# Substitutions in a nanobody against acyl carrier protein

The target is the acyl carrier protein of Pontibacter.

Target sequence: MADPRTTLYKEVINLVSRLKAIAPHKLSGPKGLWENGMDIVDVVDIILAVEKKFDVVIPDEVPVYSIDDLVNYLQLRRAS

Starting nanobody (VHH), numbered sequentially along the chain: EVQLVESGGGVVQPGRSLRLSCAASGFTISSYQMHWVRQAPGKGLEWIGNIYRNGLIMYNPSLKSLVTISRDDSTNTLYLQMNSLRAEDTAIYYCARLYRSPGDSGPLSIYWGKGTLVTVSS

In silico complex, binder last:
Amino acid sequence: MADPRTTLYKEVINLVSRLKAIAPHKLSGPKGLWENGMDIVDVVDIILAVEKKFDVVIPDEVPVYSIDDLVNYLQLRRAS
Amino acid sequence: EVQLVESGGGVVQPGRSLRLSCAASGFTISSYQMHWVRQAPGKGLEWIGNIYRNGLIMYNPSLKSLVTISRDDSTNTLYLQMNSLRAEDTAIYYCARLYRSPGDSGPLSIYWGKGTLVTVSS
């Protein structure tokens, strides 16, 4: 089944996994980015990489705690 | 000139509380996403929490019960309240402003304060 959200979720996980050298299964758990040992520089790097890959701008007021937050925003932009 | 100046650090006994201040000048603090971050001796950066422009606050879950972030727009100051301090809370504490250049592809960058040292010692 090609659920669009599940596909997008995996794309973002793979991007972050390659960028930060973290195994994908560690990113797909209940932990947020910060709980995976990332610091503010890491999260900024991830936001920039997501913006580049998906050709979007993520506004400063959009919360980015977890992979799900990034996916939620990307889905919103695609539905627009 | 953009400046972030932390204050309120010092030597405190375990179990005590401490409030740190981050005085901002050269910009309106409520117009940017602001963060508190700390670095213990010999360790990497540890994110404490942030406040978004709209006032939403998020915390590092491991610290959530011990810290409170607030912002006073009238004095252009960010605060970090820390309770029940422990030796492992000894660190340099930084405030940071997230910055994005104008335009769609401008870089997202971090402007760091100078830091204030908190030493928790009996």
């Amino acid at each position: 089944m090609a659920d669009p959200r599940t596909t997008l979720y995996k794309e973002v996980i793979n991007l972050v996994s390659r960028l930060k050298a973290i195994a994908p299964h560690k990113l797909s758990g209940p932990k947020g980015l910060w709980e995976n040992g990332m610091d503010i520089v890491d999260v900024v790097d991830i936001i920039l990489a997501v913006e580049k890959k998906f050709d979007v701008v993520i506004p400063d007021e959009v919360p980015v705690y977890s992979i799900d937050d990034l996916v939620n925003y990307l889905q919103l932009r695609r539905a627009s | 000139e953009v400046q972030l100046v932390e204050s309120g650090g010092g030597v405190v006994q375990p179990g005590r509380s401490l409030r740190l201040s981050c005085a901002a000048s050269g910009f309106t603090i409520s117009s940017y996403q602001m963060h508190w971050v700390r670095q213990a001796p010999g360790k990497g950066l540890e994110w404490i929490g942030n406040i978004y422009r709209n006032g939403l606050i998020m915390y590092n879950p491991s610290l959530k019960s011990l810290v409170t972030i607030s912002r006073d727009d009238s004095t252009n100051t960010l605060y970090l309240q820390m309770n029940s301090l422990r030796a492992e809370d000894t660190a340099i504490y930084y405030c940071a402003r997230l910055y994005r250049s104008p335009g769609d592809s401008g870089p997202l960058s971090i402007y760091w304060g100078k830091g204030t040292l908190v030493t928790v010692s009996s």

Every structure here, and every gain, loss or tie, is a computed estimate rather than a measurement.

## Step 1: Y52D and I110Q

Against the starting design, Y52D with I110Q likely loses heavily on binding. Binder Y52, in CDR2, lies against target loop residues E61 and P63, while binder I110, in CDR3, covers I40, V41 and V44 on a target helix. The variant has no reliable placement. Both substitutions put polar groups where nonpolar surface makes contact, so either could be responsible. The starting design remains the incumbent.

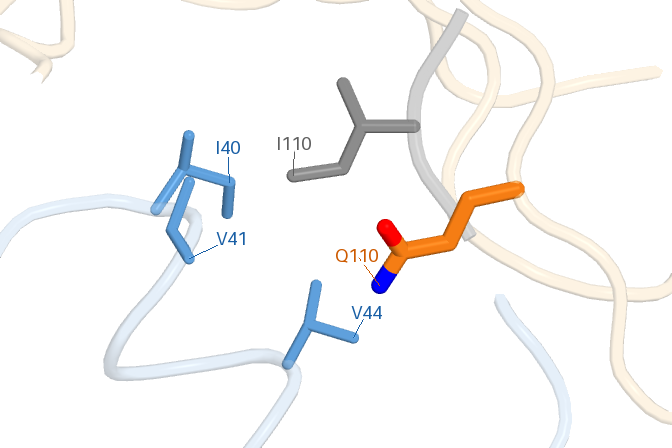
Binder I110Q beside target I40, V41 and V44, with the old side chain gray, the new one orange and the target's residues blue. These views use one predicted model apiece and draw its polar contacts as dashes; some don't hold up in repeat predictions, and the text doesn't count them.

## Step 2: I29V and L56Y

With I29V and L56Y on the binder, predicted affinity increases relative to the incumbent. Binder position 29, in CDR1, makes no lasting target contact with either side chain. In CDR2, L56 only grazes target P63, whereas Y56 rests against it. Aromatic rings pair well with proline, which may explain the gain, although the substitutions are not tested separately. Both are carried forward.

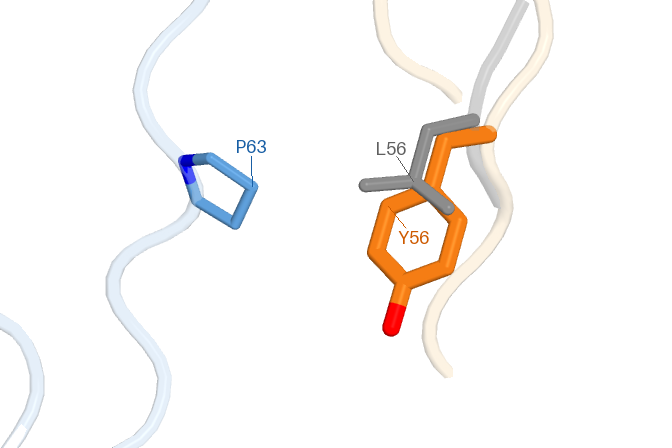
Binder L56Y next to target P63.

## Step 3: H35M and R100S

In this model, H35M with R100S appears to leave the binder much worse at binding the target. Binder H35, in CDR1, contacts target I40, and binder R100, in CDR3, forms a salt bridge with target E51 while leaning on V57. The variant's position is uncertain. Serine has neither the charge nor the reach of arginine, a plausible cost, though methionine may also fit poorly. The incumbent stays.

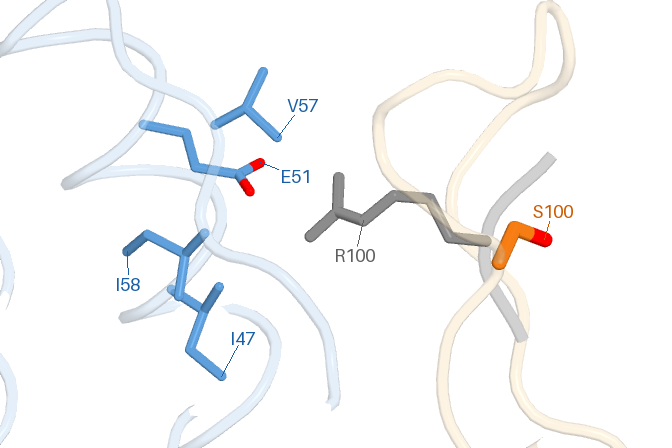
Binder R100S with target I47, E51, V57 and I58.

## Step 4: M58N and L108K

Against the incumbent, M58N with L108K likely loses on binding by a wide margin. Binder M58, in CDR2, meets target Y65, and binder L108, in CDR3, sits on target V44 and I47. No dependable complex emerges. Lysine would bring a charge onto a hydrophobic helix face, and asparagine would offer the tyrosine ring less nonpolar surface. Neither is kept.

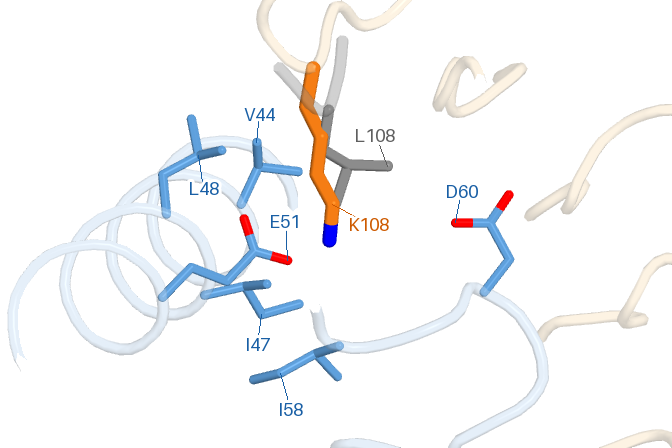
Binder L108K among target V44, I47, L48 and E51.

## Step 5: H35M and I110L

With H35M and I110L, computed affinity falls far below the incumbent's. Binder H35 and I110 both touch target I40, and I110 extends to target V41 and V44. The variant cannot be placed with confidence. Since leucine keeps the size and hydrophobicity of isoleucine, either exact shape matters here or H35M, shared with step 3, is costly in itself. Both are dropped.

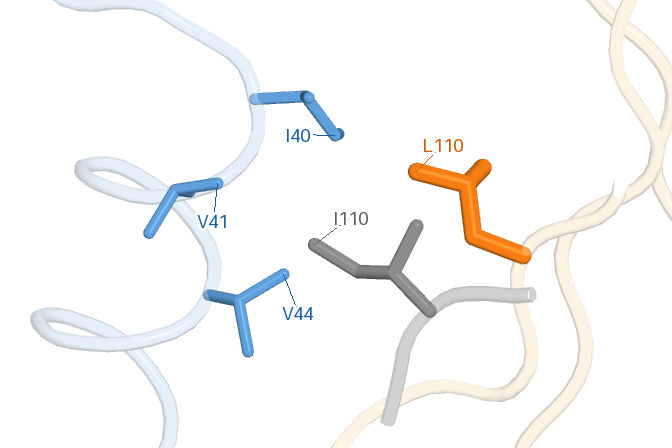
Binder I110L facing target I40, V41 and V44.

## Step 6: Y52R and R100S

In this model, Y52R with R100S appears to weaken binding greatly. In the incumbent, Y52 lies on target E61 and P63 and also hydrogen-bonds to the backbone of target V64. The variant finds no convincing arrangement. A new arginine near target E61 apparently cannot make up for removing both the ring and the salt bridge to target E51. The incumbent is unchanged.

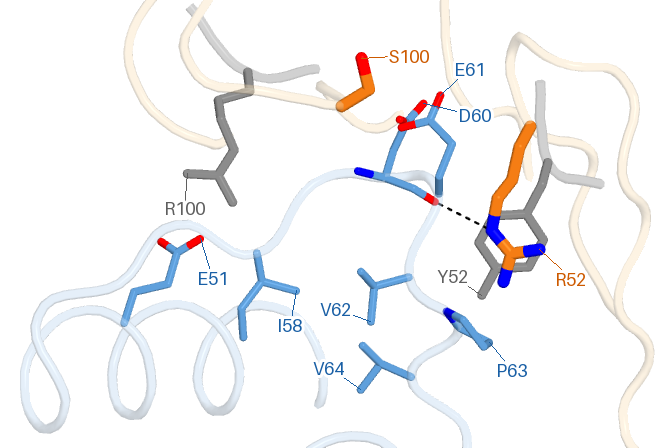
Binder Y52R and R100S with target E51, I58 and D60 through V64.

## Step 7: Y52N and R100K

Against the incumbent, Y52N with R100K likely loses badly on binding. The new contacts cannot be read, because the modelled complex is unreliable. Lysine keeps a positive charge for target E51 but lacks arginine's broad hydrogen-bonding group, and asparagine has no ring to lay over target P63. Conserving the charge is evidently not enough in this pairing, which is discarded.

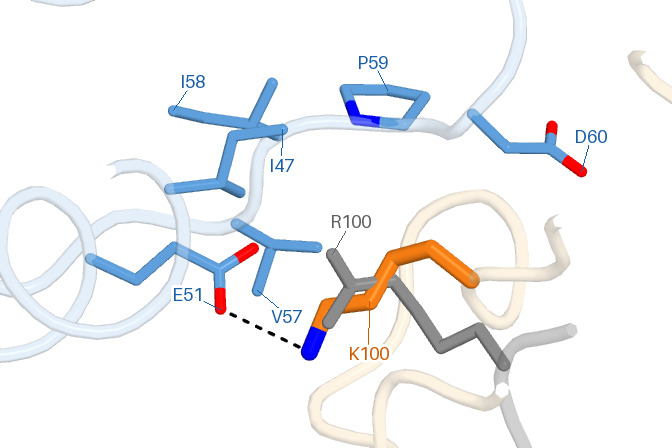
Binder R100K near target E51, V57, I58 and D60.

## Step 8: Y56F and S101I

With Y56F and S101I on the binder, predicted affinity rises above the incumbent's. Binder F56 keeps the contact with target P63, suggesting that the hydroxyl is dispensable. Binder position 101, in CDR3, has no stable target contact before or after, and the binder's framework residue P61 loses its contact with target Y65. These contacts do not explain the gain. The variant becomes the incumbent.

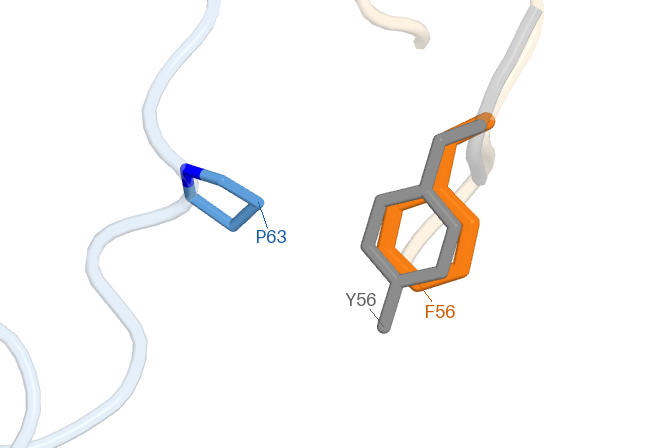
Binder Y56F beside target P63.

## Step 9: Y52K and R100I

In this model, Y52K with R100I appears to leave the binder far poorer at binding. The incumbent's R100 now forms salt bridges with target E51 and D60 and a hydrogen bond to the backbone of target I58. An isoleucine side chain can supply none of these, and Y52K removes the ring from target P63. The variant has no trustworthy placement and is set aside.

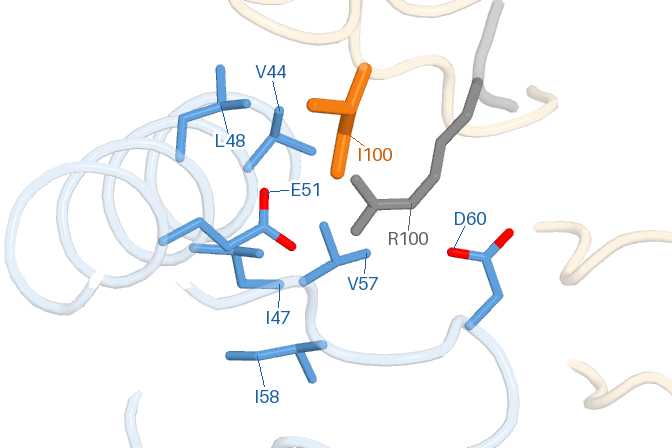
Binder R100I, with the variant laid onto the earlier design's pose, near target E51, V57, I58 and D60.

## Step 10: R53Y and I110R

Against the incumbent, R53Y with I110R likely suffers a large loss in binding. Binder R53, in CDR2, forms a salt bridge with target E61 that tyrosine cannot reproduce. Meanwhile, I110R would push a long, charged side chain toward target I40, V41 and V44. Either mismatch could explain why no well-defined complex is predicted. The incumbent stands.

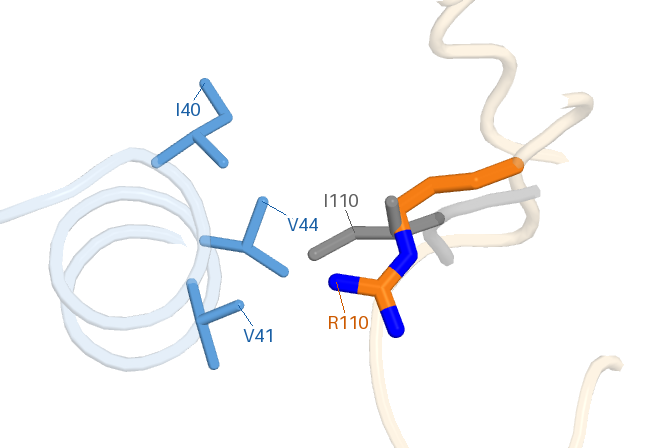
Binder I110R with target I40, V41 and V44.

## Step 11: R100L and I110M

With R100L and I110M, modelled affinity drops sharply relative to the incumbent, and the binder's orientation becomes uncertain. Leucine cannot pair with the charges of target E51 and D60. Methionine remains hydrophobic, but may fit the target helix less snugly than branched isoleucine. The lost salt bridges are a natural suspect, though not an isolated one. Neither substitution is retained.

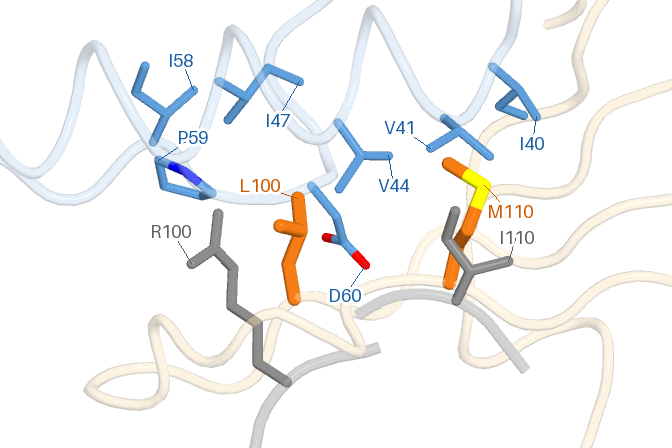
Binder R100L and I110M among target I40, V41, V44, I58 and D60.

## Step 12: Y52F and I101S

In this model, Y52F with I101S appears to leave the binder worse at binding. Binder F52 lies against target E61, V62 and P63, but the hydrogen bond to the target's V64 backbone is gone. Target Y65 regains binder P61 and loses binder M58. The missing hydroxyl may matter, yet I101S also undoes part of step 8 and could contribute despite making no steady contact. The incumbent keeps Y52 and I101.

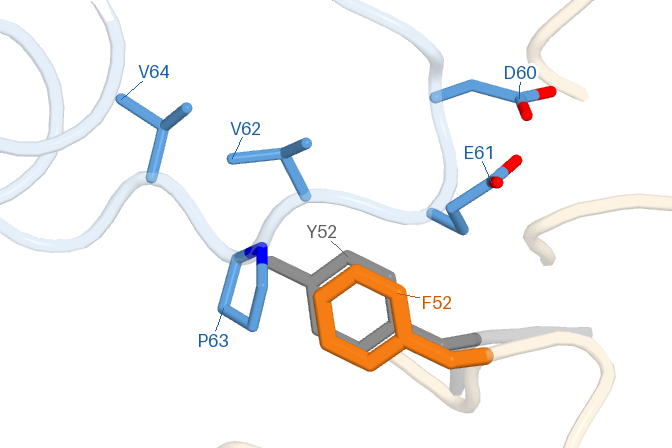
Binder Y52F alongside target D60 through V64.

## Step 13: F56L and S105D

Against the incumbent, F56L with S105D likely ties on binding. Binder L56 merely brushes target P63, and binder position 105, in CDR3, has only marginal contact with target V57 as either serine or aspartate. The tie tempers the reading of step 2: either the ring at binder position 56 contributes little, or S105D offsets its loss in a way the contacts do not show. The incumbent is retained.

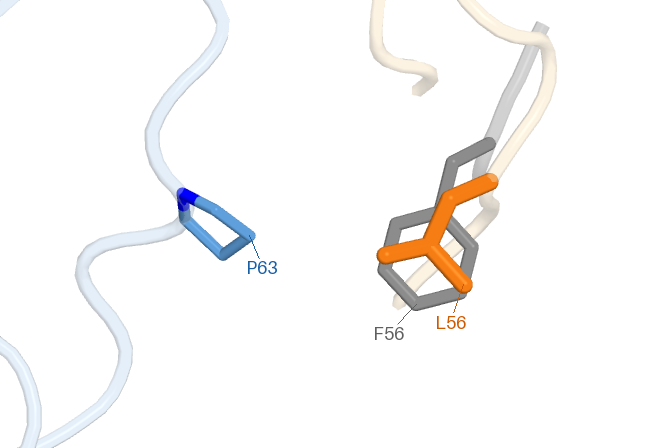
Binder F56L next to target P63.

## Step 14: R53K and P107Q

With R53K and P107Q on the binder, predicted affinity roughly matches the incumbent's. Binder K53 preserves the salt bridge with target E61, suggesting that either positive side chain can serve. Binder position 107, in CDR3, only skims target L48 before and after. Binder P61 recovers its contact with target Y65 without an evident net benefit, and the incumbent stays.

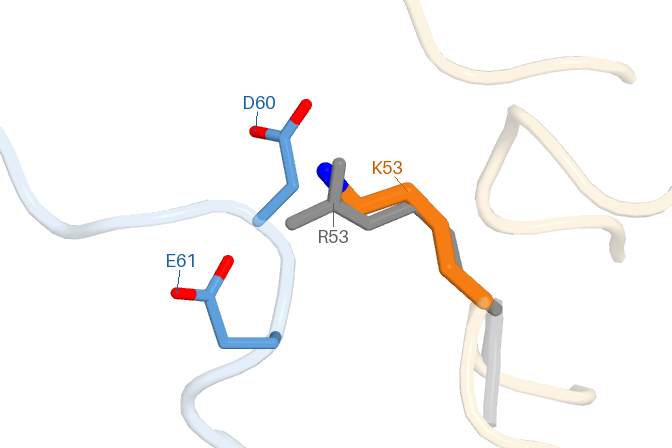
Binder R53K with target D60 and E61.

## Step 15: Y52L and A96Y

In this model, Y52L with A96Y appears to impair binding severely. Binder A96, at the base of CDR3, scarcely reaches target I40, and a tyrosine there may be too bulky. Y52L also removes the ring and hydroxyl that engage target P63 and V64. With no credible complex to inspect, the cause remains open. Both substitutions are rejected.

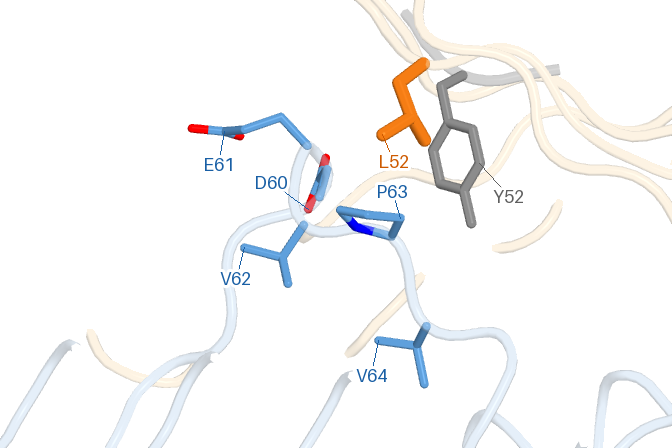
Binder Y52L near target D60 through V64.

## Step 16: A96L and P102G

Against the incumbent, A96L with P102G likely wins on binding. Binder L96 settles against target I40, which alanine hardly touches, plausibly filling spare room around that hydrophobic side chain. Binder position 102, in CDR3, has no persistent target contact in either form, but glycine could help indirectly by freeing the loop. Both substitutions enter the incumbent.

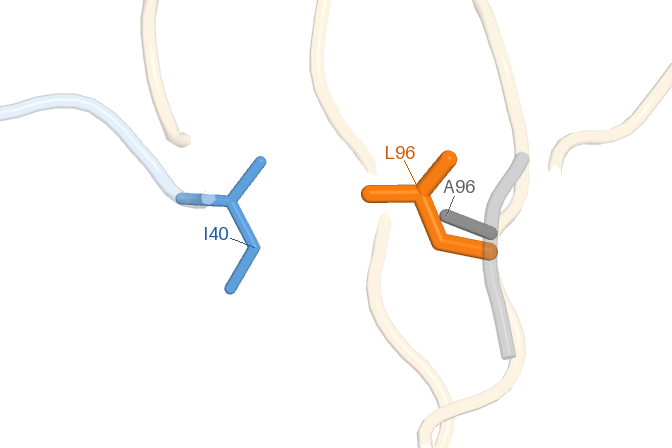
Binder A96L beside target I40.

## Step 17: Y52T and L96M

With Y52T and L96M, computed affinity decreases greatly relative to the incumbent. Binder M96 still meets target I40, and the binder's framework residue W112 gains contact with target V41. However, binder T52 holds neither target P63 nor the V64 backbone, and binder F56 also loses P63. The losses cluster on this target loop, which points to Y52T without proving it. The incumbent holds.

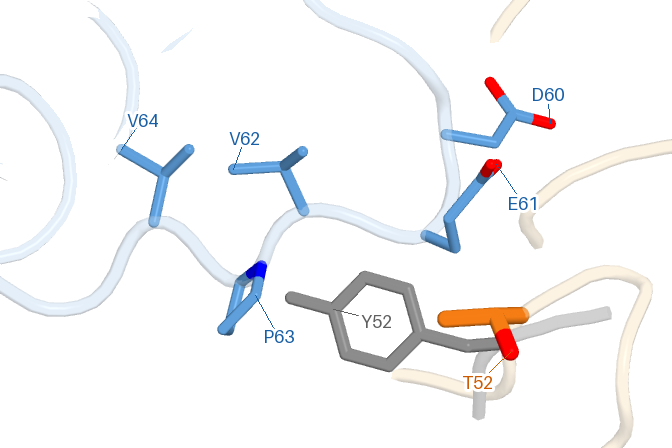
Binder Y52T with target D60 through V64.

## Step 18: R53N and F56V

In this model, R53N with F56V appears to leave the binder worse at binding the target. Binder N53 gives up the salt bridge to target E61 and makes only glancing contact with target D60 and E61. Binder V56 no longer reliably reaches target P63. Both shorter side chains plausibly loosen the hold on this loop, and neither is adopted.

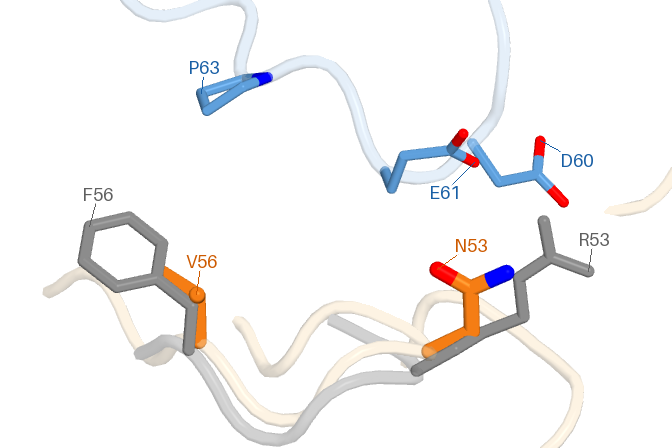
Binder R53N and F56V with target D60, E61 and P63.

## The resulting design

The best design overall carries I29V, L56F, A96L, S101I and P102G relative to the start. It is predicted to bind far better than the starting nanobody, with moderate confidence in the modelled interface.

Final sequence: EVQLVESGGGVVQPGRSLRLSCAASGFTVSSYQMHWVRQAPGKGLEWIGNIYRNGFIMYNPSLKSLVTISRDDSTNTLYLQMNSLRAEDTAIYYCLRLYRIGGDSGPLSIYWGKGTLVTVSS

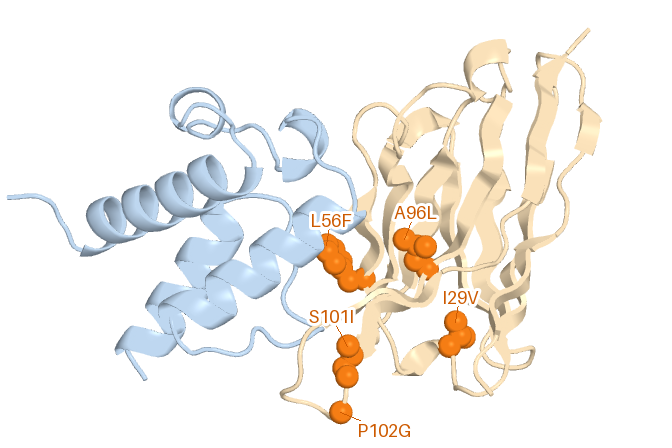
The whole final complex, with the target pale blue, the binder pale orange and the side chains that differ from the start as orange spheres.

## What this target wants from a binder

The predictions favor close, largely hydrophobic cover for the target's helical patch. Binder H35, V37, L96, L98, I110 and W112 surround target I40, while binder I110 and L108 extend the cover over target V41, V44 and I47. Leucine appears to suit binder position 96, although its gain is shared with P102G. Binder W47, M58 and P61 add contact around target W34, E35 and Y65.

At the target's acidic residues, they favor positive charge: arginine at binder position 100 for target E51 and D60, and arginine or lysine at binder position 53 for target E61. Binder Q33 and R100 also hydrogen-bond to the target's loop backbone.

At target P63, they favor tyrosine at binder position 52, whose ring covers the proline while it hydrogen-bonds to the target's V64 backbone. An aromatic residue at binder position 56 adds contact, though leucine ties in one pairing. Binder V29, I101 and G102 accompany predicted gains without any steady contact to explain them.

The predictions argue against polar or charged side chains at binder positions 108 and 110, against neutralizing R53, and against replacing H35, Y52, R100 or I110. Every variant that replaces one of these last four fares worse, even when the substitution is conservative. Because each also carries a second substitution, the case is strongest for Y52, R100 and I110, where the losses recur with several different partners.